Nanobody mutants against a Desmospora acetyltransferase

The target is a ribosomal-protein-serine acetyltransferase from Desmospora, and the sequence used may be one domain of the protein.

Target sequence: MEKRQVTPMLILQGDPEIVLILFQLKDAPSLYHLINSSRNHLEPWLPWIREIHSLQAVEGYITRSLFDFSKGRQLHFGIWHQARLTGSVTVERIDTNSRIAELGYWLAPAYTGKGWMKRSVSQVIQYLFERHNINRVEIRCETDNKASNQVAQRLGFQLEGTLRQGAWKDGRFVDLHLYSLLRCHWKSPVDHCFTQINPPTLRT

The site considered here includes the target's strand residues Ile11, Val19, Ile21, Trp80 and Arg84 and its helical residues Lys26, Asp27 and Ser30. Loops contribute Met9, Gln13, Asp15, Pro16, Glu17, Gln82, Ala83 and Thr195.

The binder is a nanobody of 112 residues, numbered sequentially along the chain and not by an antibody scheme.

Starting sequence: EVQLVESGGGLVQAGGSLRLSCVASGITLGNNMLAWYRQPPGNERDWVATIVVGVKNHADSVKGRFTVSRDNAKNTLYLQMNSLEPEDTATYYCWDRDNQIWGQGTLVTVSS

Predicted structure:
Amino acid sequence: MEKRQVTPMLILQGDPEIVLILFQLKDAPSLYHLINSSRNHLEPWLPWIREIHSLQAVEGYITRSLFDFSKGRQLHFGIWHQARLTGSVTVERIDTNSRIAELGYWLAPAYTGKGWMKRSVSQVIQYLFERHNINRVEIRCETDNKASNQVAQRLGFQLEGTLRQGAWKDGRFVDLHLYSLLRCHWKSPVDHCFTQINPPTLRT
Amino acid sequence: EVQLVESGGGLVQAGGSLRLSCVASGITLGNNMLAWYRQPPGNERDWVATIVVGVKNHADSVKGRFTVSRDNAKNTLYLQMNSLEPEDTATYYCWDRDNQIWGQGTLVTVSS
């Protein structure tokens, strides 16, 4: 059988221990295992995890994410530490006309409390400012999600306000904090490395 | 049959050098994320180094002394170990994340 296409791959390596890699189909078993072992900690904040009930569901998610990457709409990174998958950072929305990107992120509970999310999100922010011509990065998180709020605060995001009843989750409305970070206030890491194979087709 | 086979271990004096090899069969290493781990006697496996494509990461305890590399033409992962110390004594394992497979290990003993 002919296997033809090299799928897109983007690697962010601006950190001595943590590598961010766009999810590939071959990561599906690792991602499924990580989600399964983390459900109780993640579901209160990430209801979509309930939809991930099989390896096939994870494969579908990864396939969609690679398609969205090829269209310049989203990036879904796995967070790898010592060759183990620990969580994800996602660029959920890219508005190239307004030069805005929105981030989401999660870590499995076994890997929290180590500063890894701040380090991971920092690499994505750097990539967005340097390679995607983004001017403004946004984070929306539930007001009660202390860990997610702390990541935004430690990265120097400005709290712009609270979106009252900004999301519907688990049969109720929840309030969201809106954080933003502007390119002019970002302090670049020194040695930032990107490796990209088969880059997406960009429209602007 | 998919397998990884490490070799190149042995007894070496402190300050010496060794190069470990991990040869893959039944799979192509290609762009896979590959890693070296080591298990000192009586301890858990510790991460040593990772390579994905051409990007390399090393544990603090081995930085500047160990270098991971790969040769795709030979389907082989390498670990060059210089300035060896008695604390480097361990069984060294290679790991292919993409195929989720370990090698059998090769013993390195560093004498003082």

Nothing here is measured: all structures and binding effects are computational predictions. Each mutant is compared with the template, the best design so far. The first template is the starting sequence, which has no reliable placement on the target.

Q100S shortens the binder's Gln100, in CDR3, to a small hydroxyl side chain. The glutamine has no known partners. The mutant is predicted to associate with the target less readily than the template. It also lacks a dependable pose, so contacts cannot explain the loss.

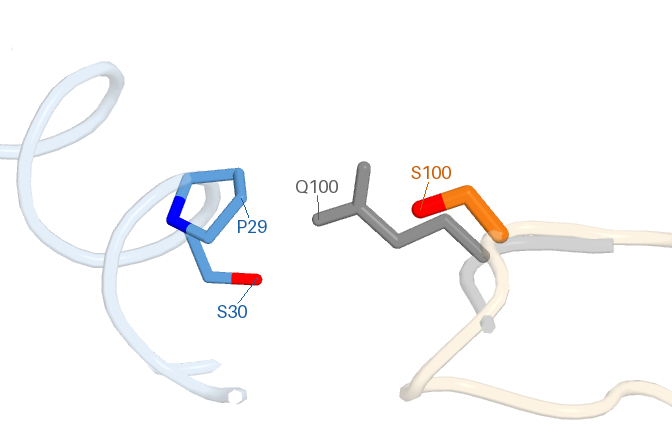
Q100S near target Pro29 and Ser30, with the old side chain gray, the new one orange and target residues blue, as in every close-up. Only one of the repeated predictions is pictured each time, with dashes for its possible hydrogen bonds; the text follows the consensus of the predictions, so the two can differ.

V55G removes the side chain of the binder's Val55, in CDR2, whose contacts are undefined. If it is introduced, binding is expected to weaken. The pose stays uncertain, but glycine gives up hydrophobic surface and loosens the backbone, and either could be costly.

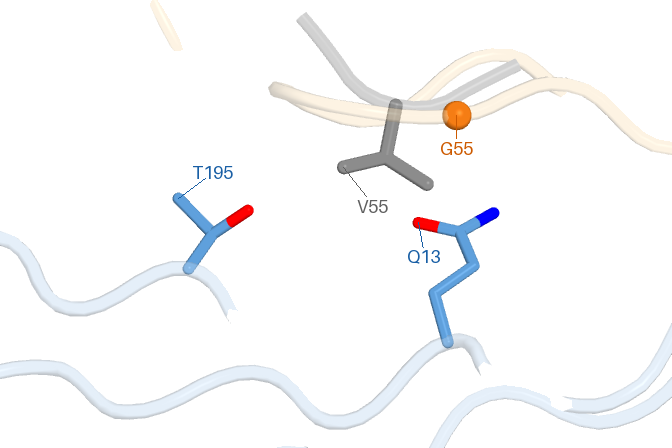
V55G with target Gln13 and Thr195.

A35P puts proline in place of the binder's Ala35, at the end of CDR1, where no contact can yet be assigned. Swapped into the template, it impairs predicted binding. No trustworthy pose emerges. Proline lacks a backbone NH and may fit this position less well than alanine.

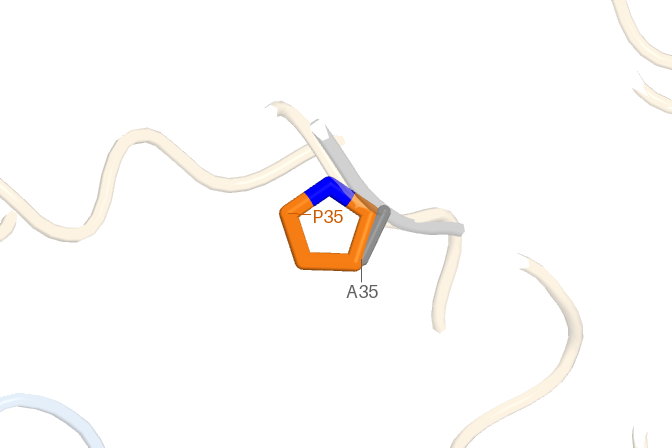
A35P, with the old binder laid onto the new pose and no target residue close enough to draw.

K56N replaces the binder's CDR2 Lys56, which has no established partner, with a neutral amide. The mutant is computed to associate about as readily as the template, which is kept. Its placement is still unresolved, and the positive charge seems to matter little in this background.

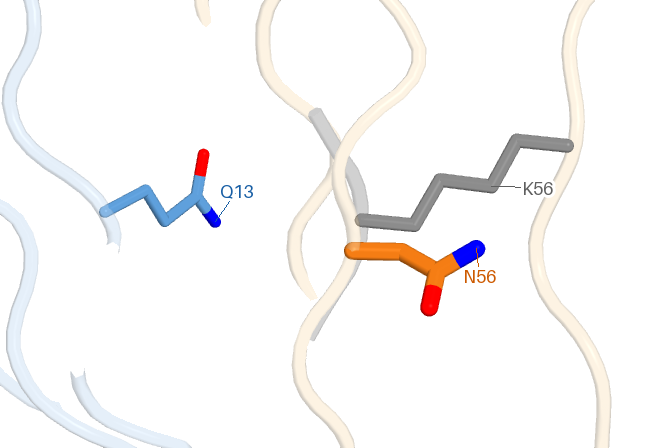
K56N with target Gln13.

V55D exchanges the binder's Val55, still without defined contacts, for an acid. With this mutation, modelled binding weakens. There is no firm pose to inspect, but aspartate and glycine both discard valine's nonpolar, branched side chain, which suggests that the position benefits from it.

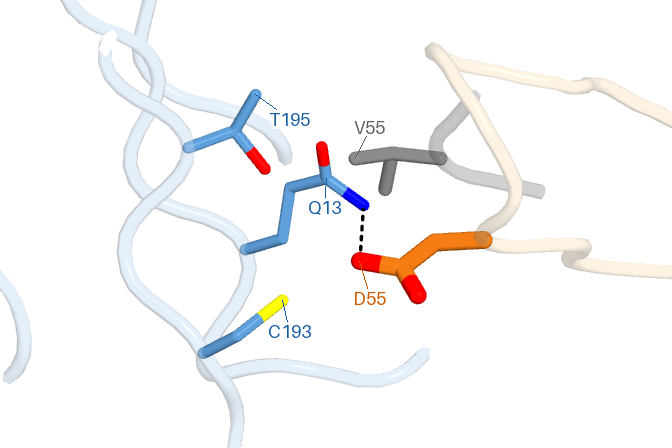
V55D with target Gln13, Cys193 and Thr195.

V52W places a large indole at the binder's Val52, another CDR2 residue with unknown partners. The swap is predicted to impair binding. The mutant has no settled orientation on the target, so crowding by the ring is only a guess.

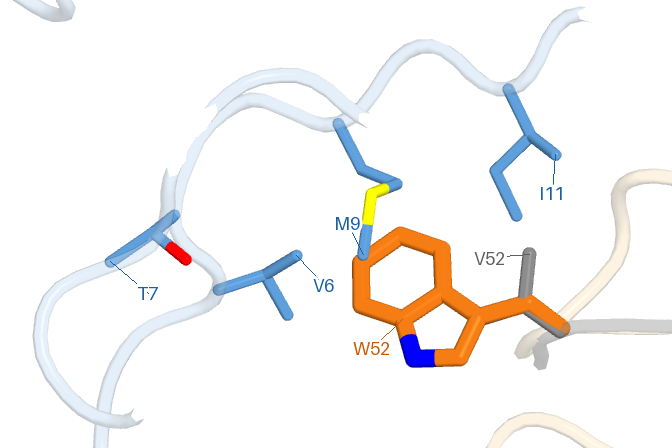
V52W with target Val6, Thr7, Met9 and Ile11, the old binder laid onto the new pose.

V53Y gives an aromatic ring to the neighbouring binder residue, Val53, whose contacts are equally uncertain. The mutant is expected to associate about as readily as the template and is not carried forward. The pose remains doubtful, and the extra bulk seems tolerated without being useful.

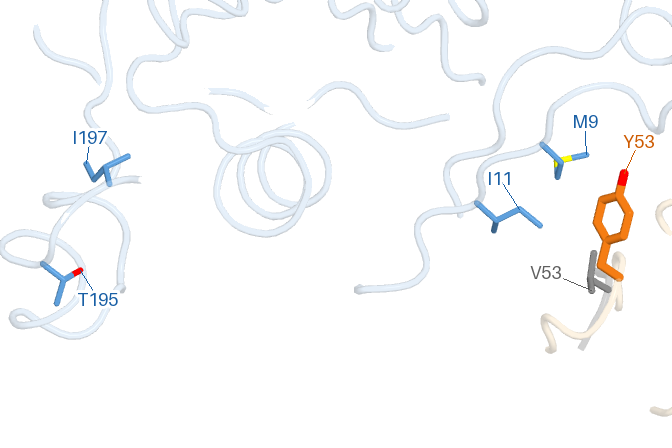
V53Y with target Met9, Ile11, Thr195 and Ile197.

Q100A trims the binder's Gln100, with no partner yet identified, to a methyl group. If it is introduced, predicted binding weakens. No reliable contacts are available to explain this, though alanine and serine together suggest that a smaller neutral residue does not help the starting sequence.

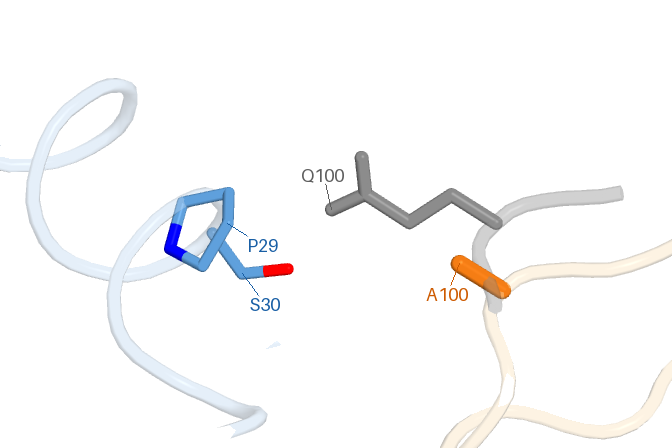
Q100A with target Pro29 and Ser30.

T50G strips the side chain from the binder's Thr50, at the start of CDR2, where contacts are undetermined. In the template, it impairs computed binding. The placement is again unreliable. Threonine suits strand conformations, so glycine may leave the base of the loop less well supported.

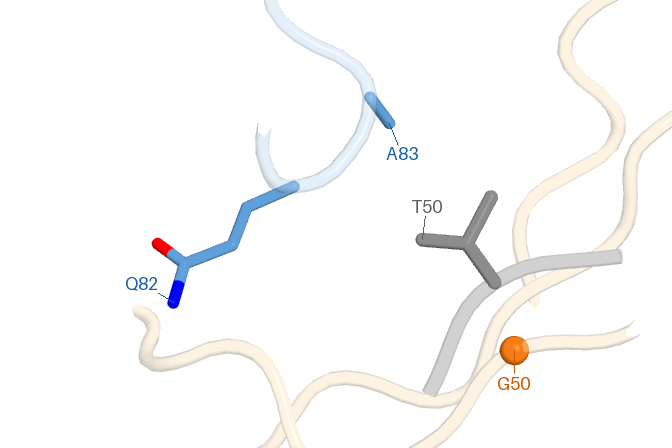
T50G with target Gln82 and Ala83.

W95L substitutes a smaller aliphatic side chain for the binder's Trp95, at the start of CDR3, which has no assignable contacts. The mutant is predicted to associate far more readily and becomes the template. It has a credible pose, yet Leu95 makes no persistent contact with the target, so its contacts do not explain the gain. Removing the indole may let CDR3 or nearby side chains settle against the target.

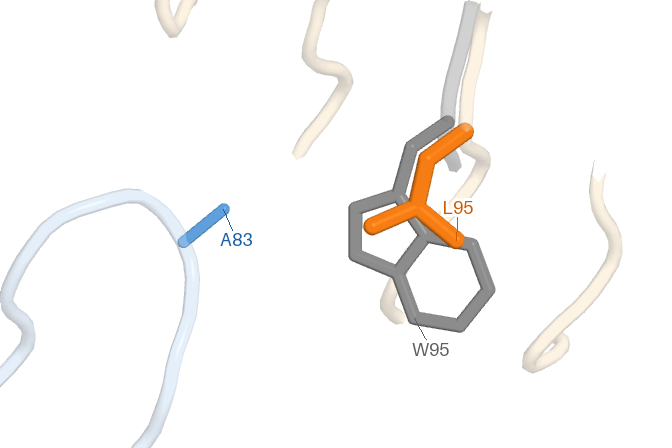
W95L with target Ala83.

Q100D puts an acid at the binder's Gln100, which in the W95L template just grazes target Pro29 and Ser30. With it, binding is expected to improve, and W95L/Q100D becomes the template. Asp100 has no lasting target contact to account for this. Since neutral serine and alanine fare worse, charge may matter more than shortening, but those mutants still carry Trp95 and the comparison is imperfect.

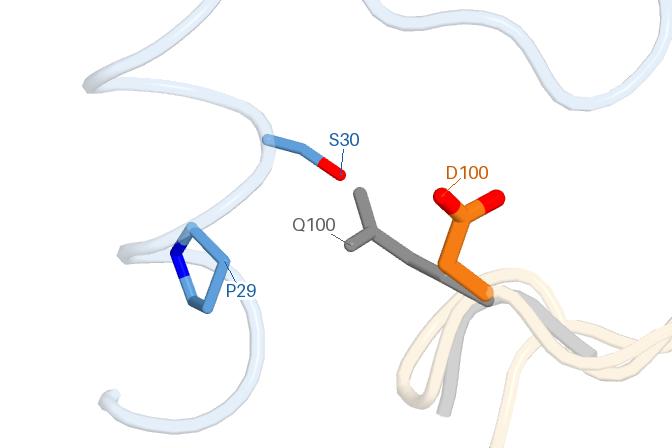
Q100D with target Pro29 and Ser30.

A35E brings a longer, charged side chain to the binder's Ala35, which lightly touches target Ala83. Swapped into the template, it severely impairs predicted binding. The complex loses its defined pose. There may be little room beside the target's loop, and a carboxylate confined there would be costly to strip of water.

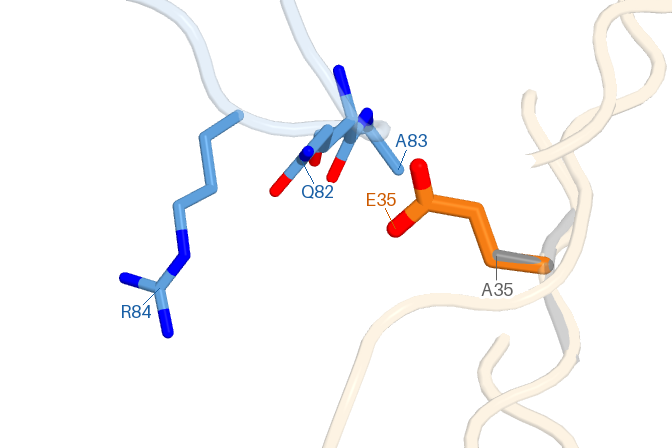
A35E with target Gln82, Ala83 and Arg84, the mutant laid onto the earlier design's pose.

D98R reverses the charge of the binder's Asp98, in CDR3. The aspartate rests against target Lys26 and forms a salt bridge with it, while also lying near the like charge of target Asp27. The mutant is modelled to associate far less readily than the template, and no dependable pose survives. Arginine probably trades the salt bridge for repulsion from Lys26, a cost that any attraction to Asp27 does not appear to repay.

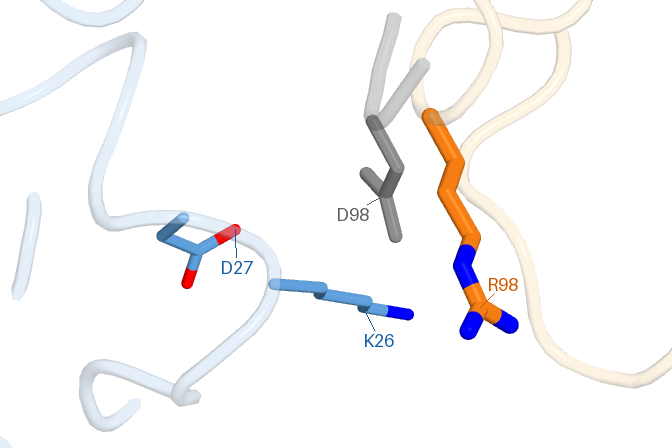
D98R with target Lys26 and Asp27.

N32L makes the binder's Asn32 nonpolar, at a CDR1 position that brushes target Lys26. If it is introduced, binding is predicted to weaken. Leu32 makes the same glancing contact, so the contacts offer no clear explanation. A polar amide may be the better neighbour for a charged lysine.

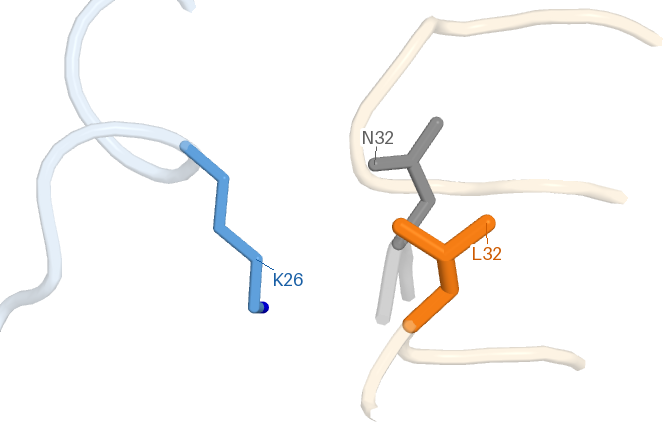
N32L with target Lys26.

N57L makes the same substitution at the binder's Asn57, in CDR2, which hydrogen bonds to the backbone of target Pro16. The swap boosts predicted binding, and W95L/Q100D/N57L becomes the template. Leu57 gives up the hydrogen bond and sits against target Val19. Burying nonpolar surface on this strand is plausibly worth more than a hydrogen bond that competes with water.

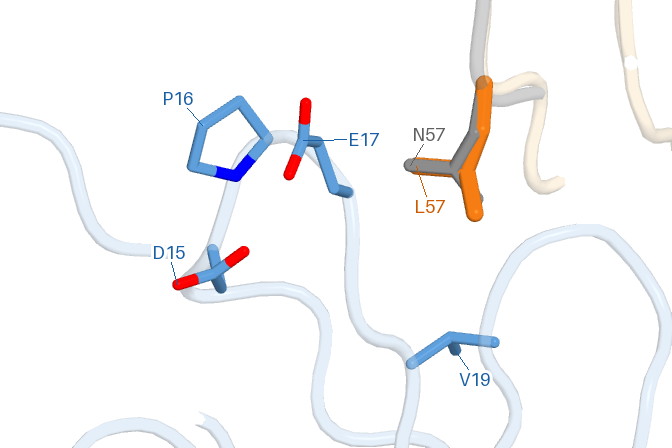
N57L with target Asp15, Pro16, Glu17 and Val19, the old binder laid onto the new pose.

A35H installs an imidazole ring at the binder's Ala35, which makes only slight contact with target Ala83. The mutant is expected to associate far less readily than the template, and its placement becomes uncertain. Proline, glutamate and histidine differ in chemistry but are all larger than alanine, so limited space is the simplest inference.

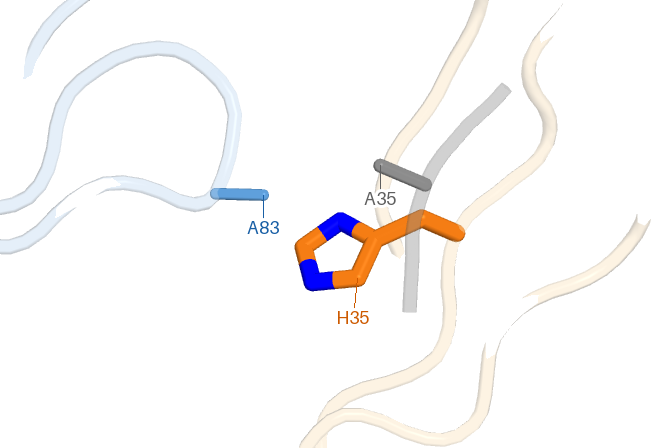
A35H with target Ala83.

The best design overall is W95L/Q100D/N57L. It is predicted to bind far better than the starting sequence, and its interface is modelled with confidence.

Final sequence: EVQLVESGGGLVQAGGSLRLSCVASGITLGNNMLAWYRQPPGNERDWVATIVVGVKLHADSVKGRFTVSRDNAKNTLYLQMNSLEPEDTATYYCLDRDNDIWGQGTLVTVSS

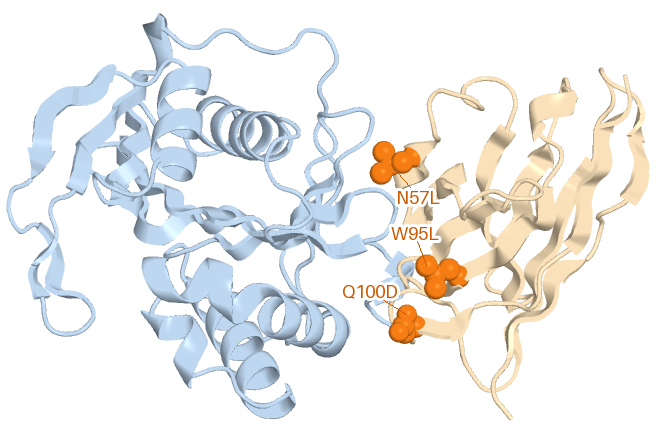
The whole final complex, with the target pale blue, the binder pale orange and side chains that differ from the start as orange spheres.

For this target, the predictions favor a nonpolar CDR2 face. Binder Val52 lies against target Ile21, Val53 against Met9 and Ile11, Val55 against Ile11 and Gln13, and Leu57 against Val19. Modest aliphatic side chains suit these positions. In the starting background, tryptophan at 52, glycine or aspartate at 55 and glycine at 50 are disfavored, while tyrosine at 53 adds nothing.

Around the target's Gln82 and Ala83 loop, the model combines packing with backbone hydrogen bonds. Binder Met33 covers target Trp80 and Ala83, and binder Trp47 leans on Gln82. Binder Tyr37 bonds to the backbone of Gln82, while binder Arg97 rests on Trp80 and bonds to the backbone of Ala83. These residues are never varied, so their importance is inferred from the structure alone. So is the possible cost of the like charges between binder Arg97 and target Arg84, and between binder Asp60 and target Glu17.

Elsewhere in the binder, the predictions favor an acid at 98 to pair with target Lys26, asparagine over leucine at 32, and a side chain as small as alanine at 35. They also favor leucine over tryptophan at 95 and aspartate over glutamine at 100, although neither holds a steady target contact. The mutations they count against most strongly are added bulk at 35 and a positive charge at 98.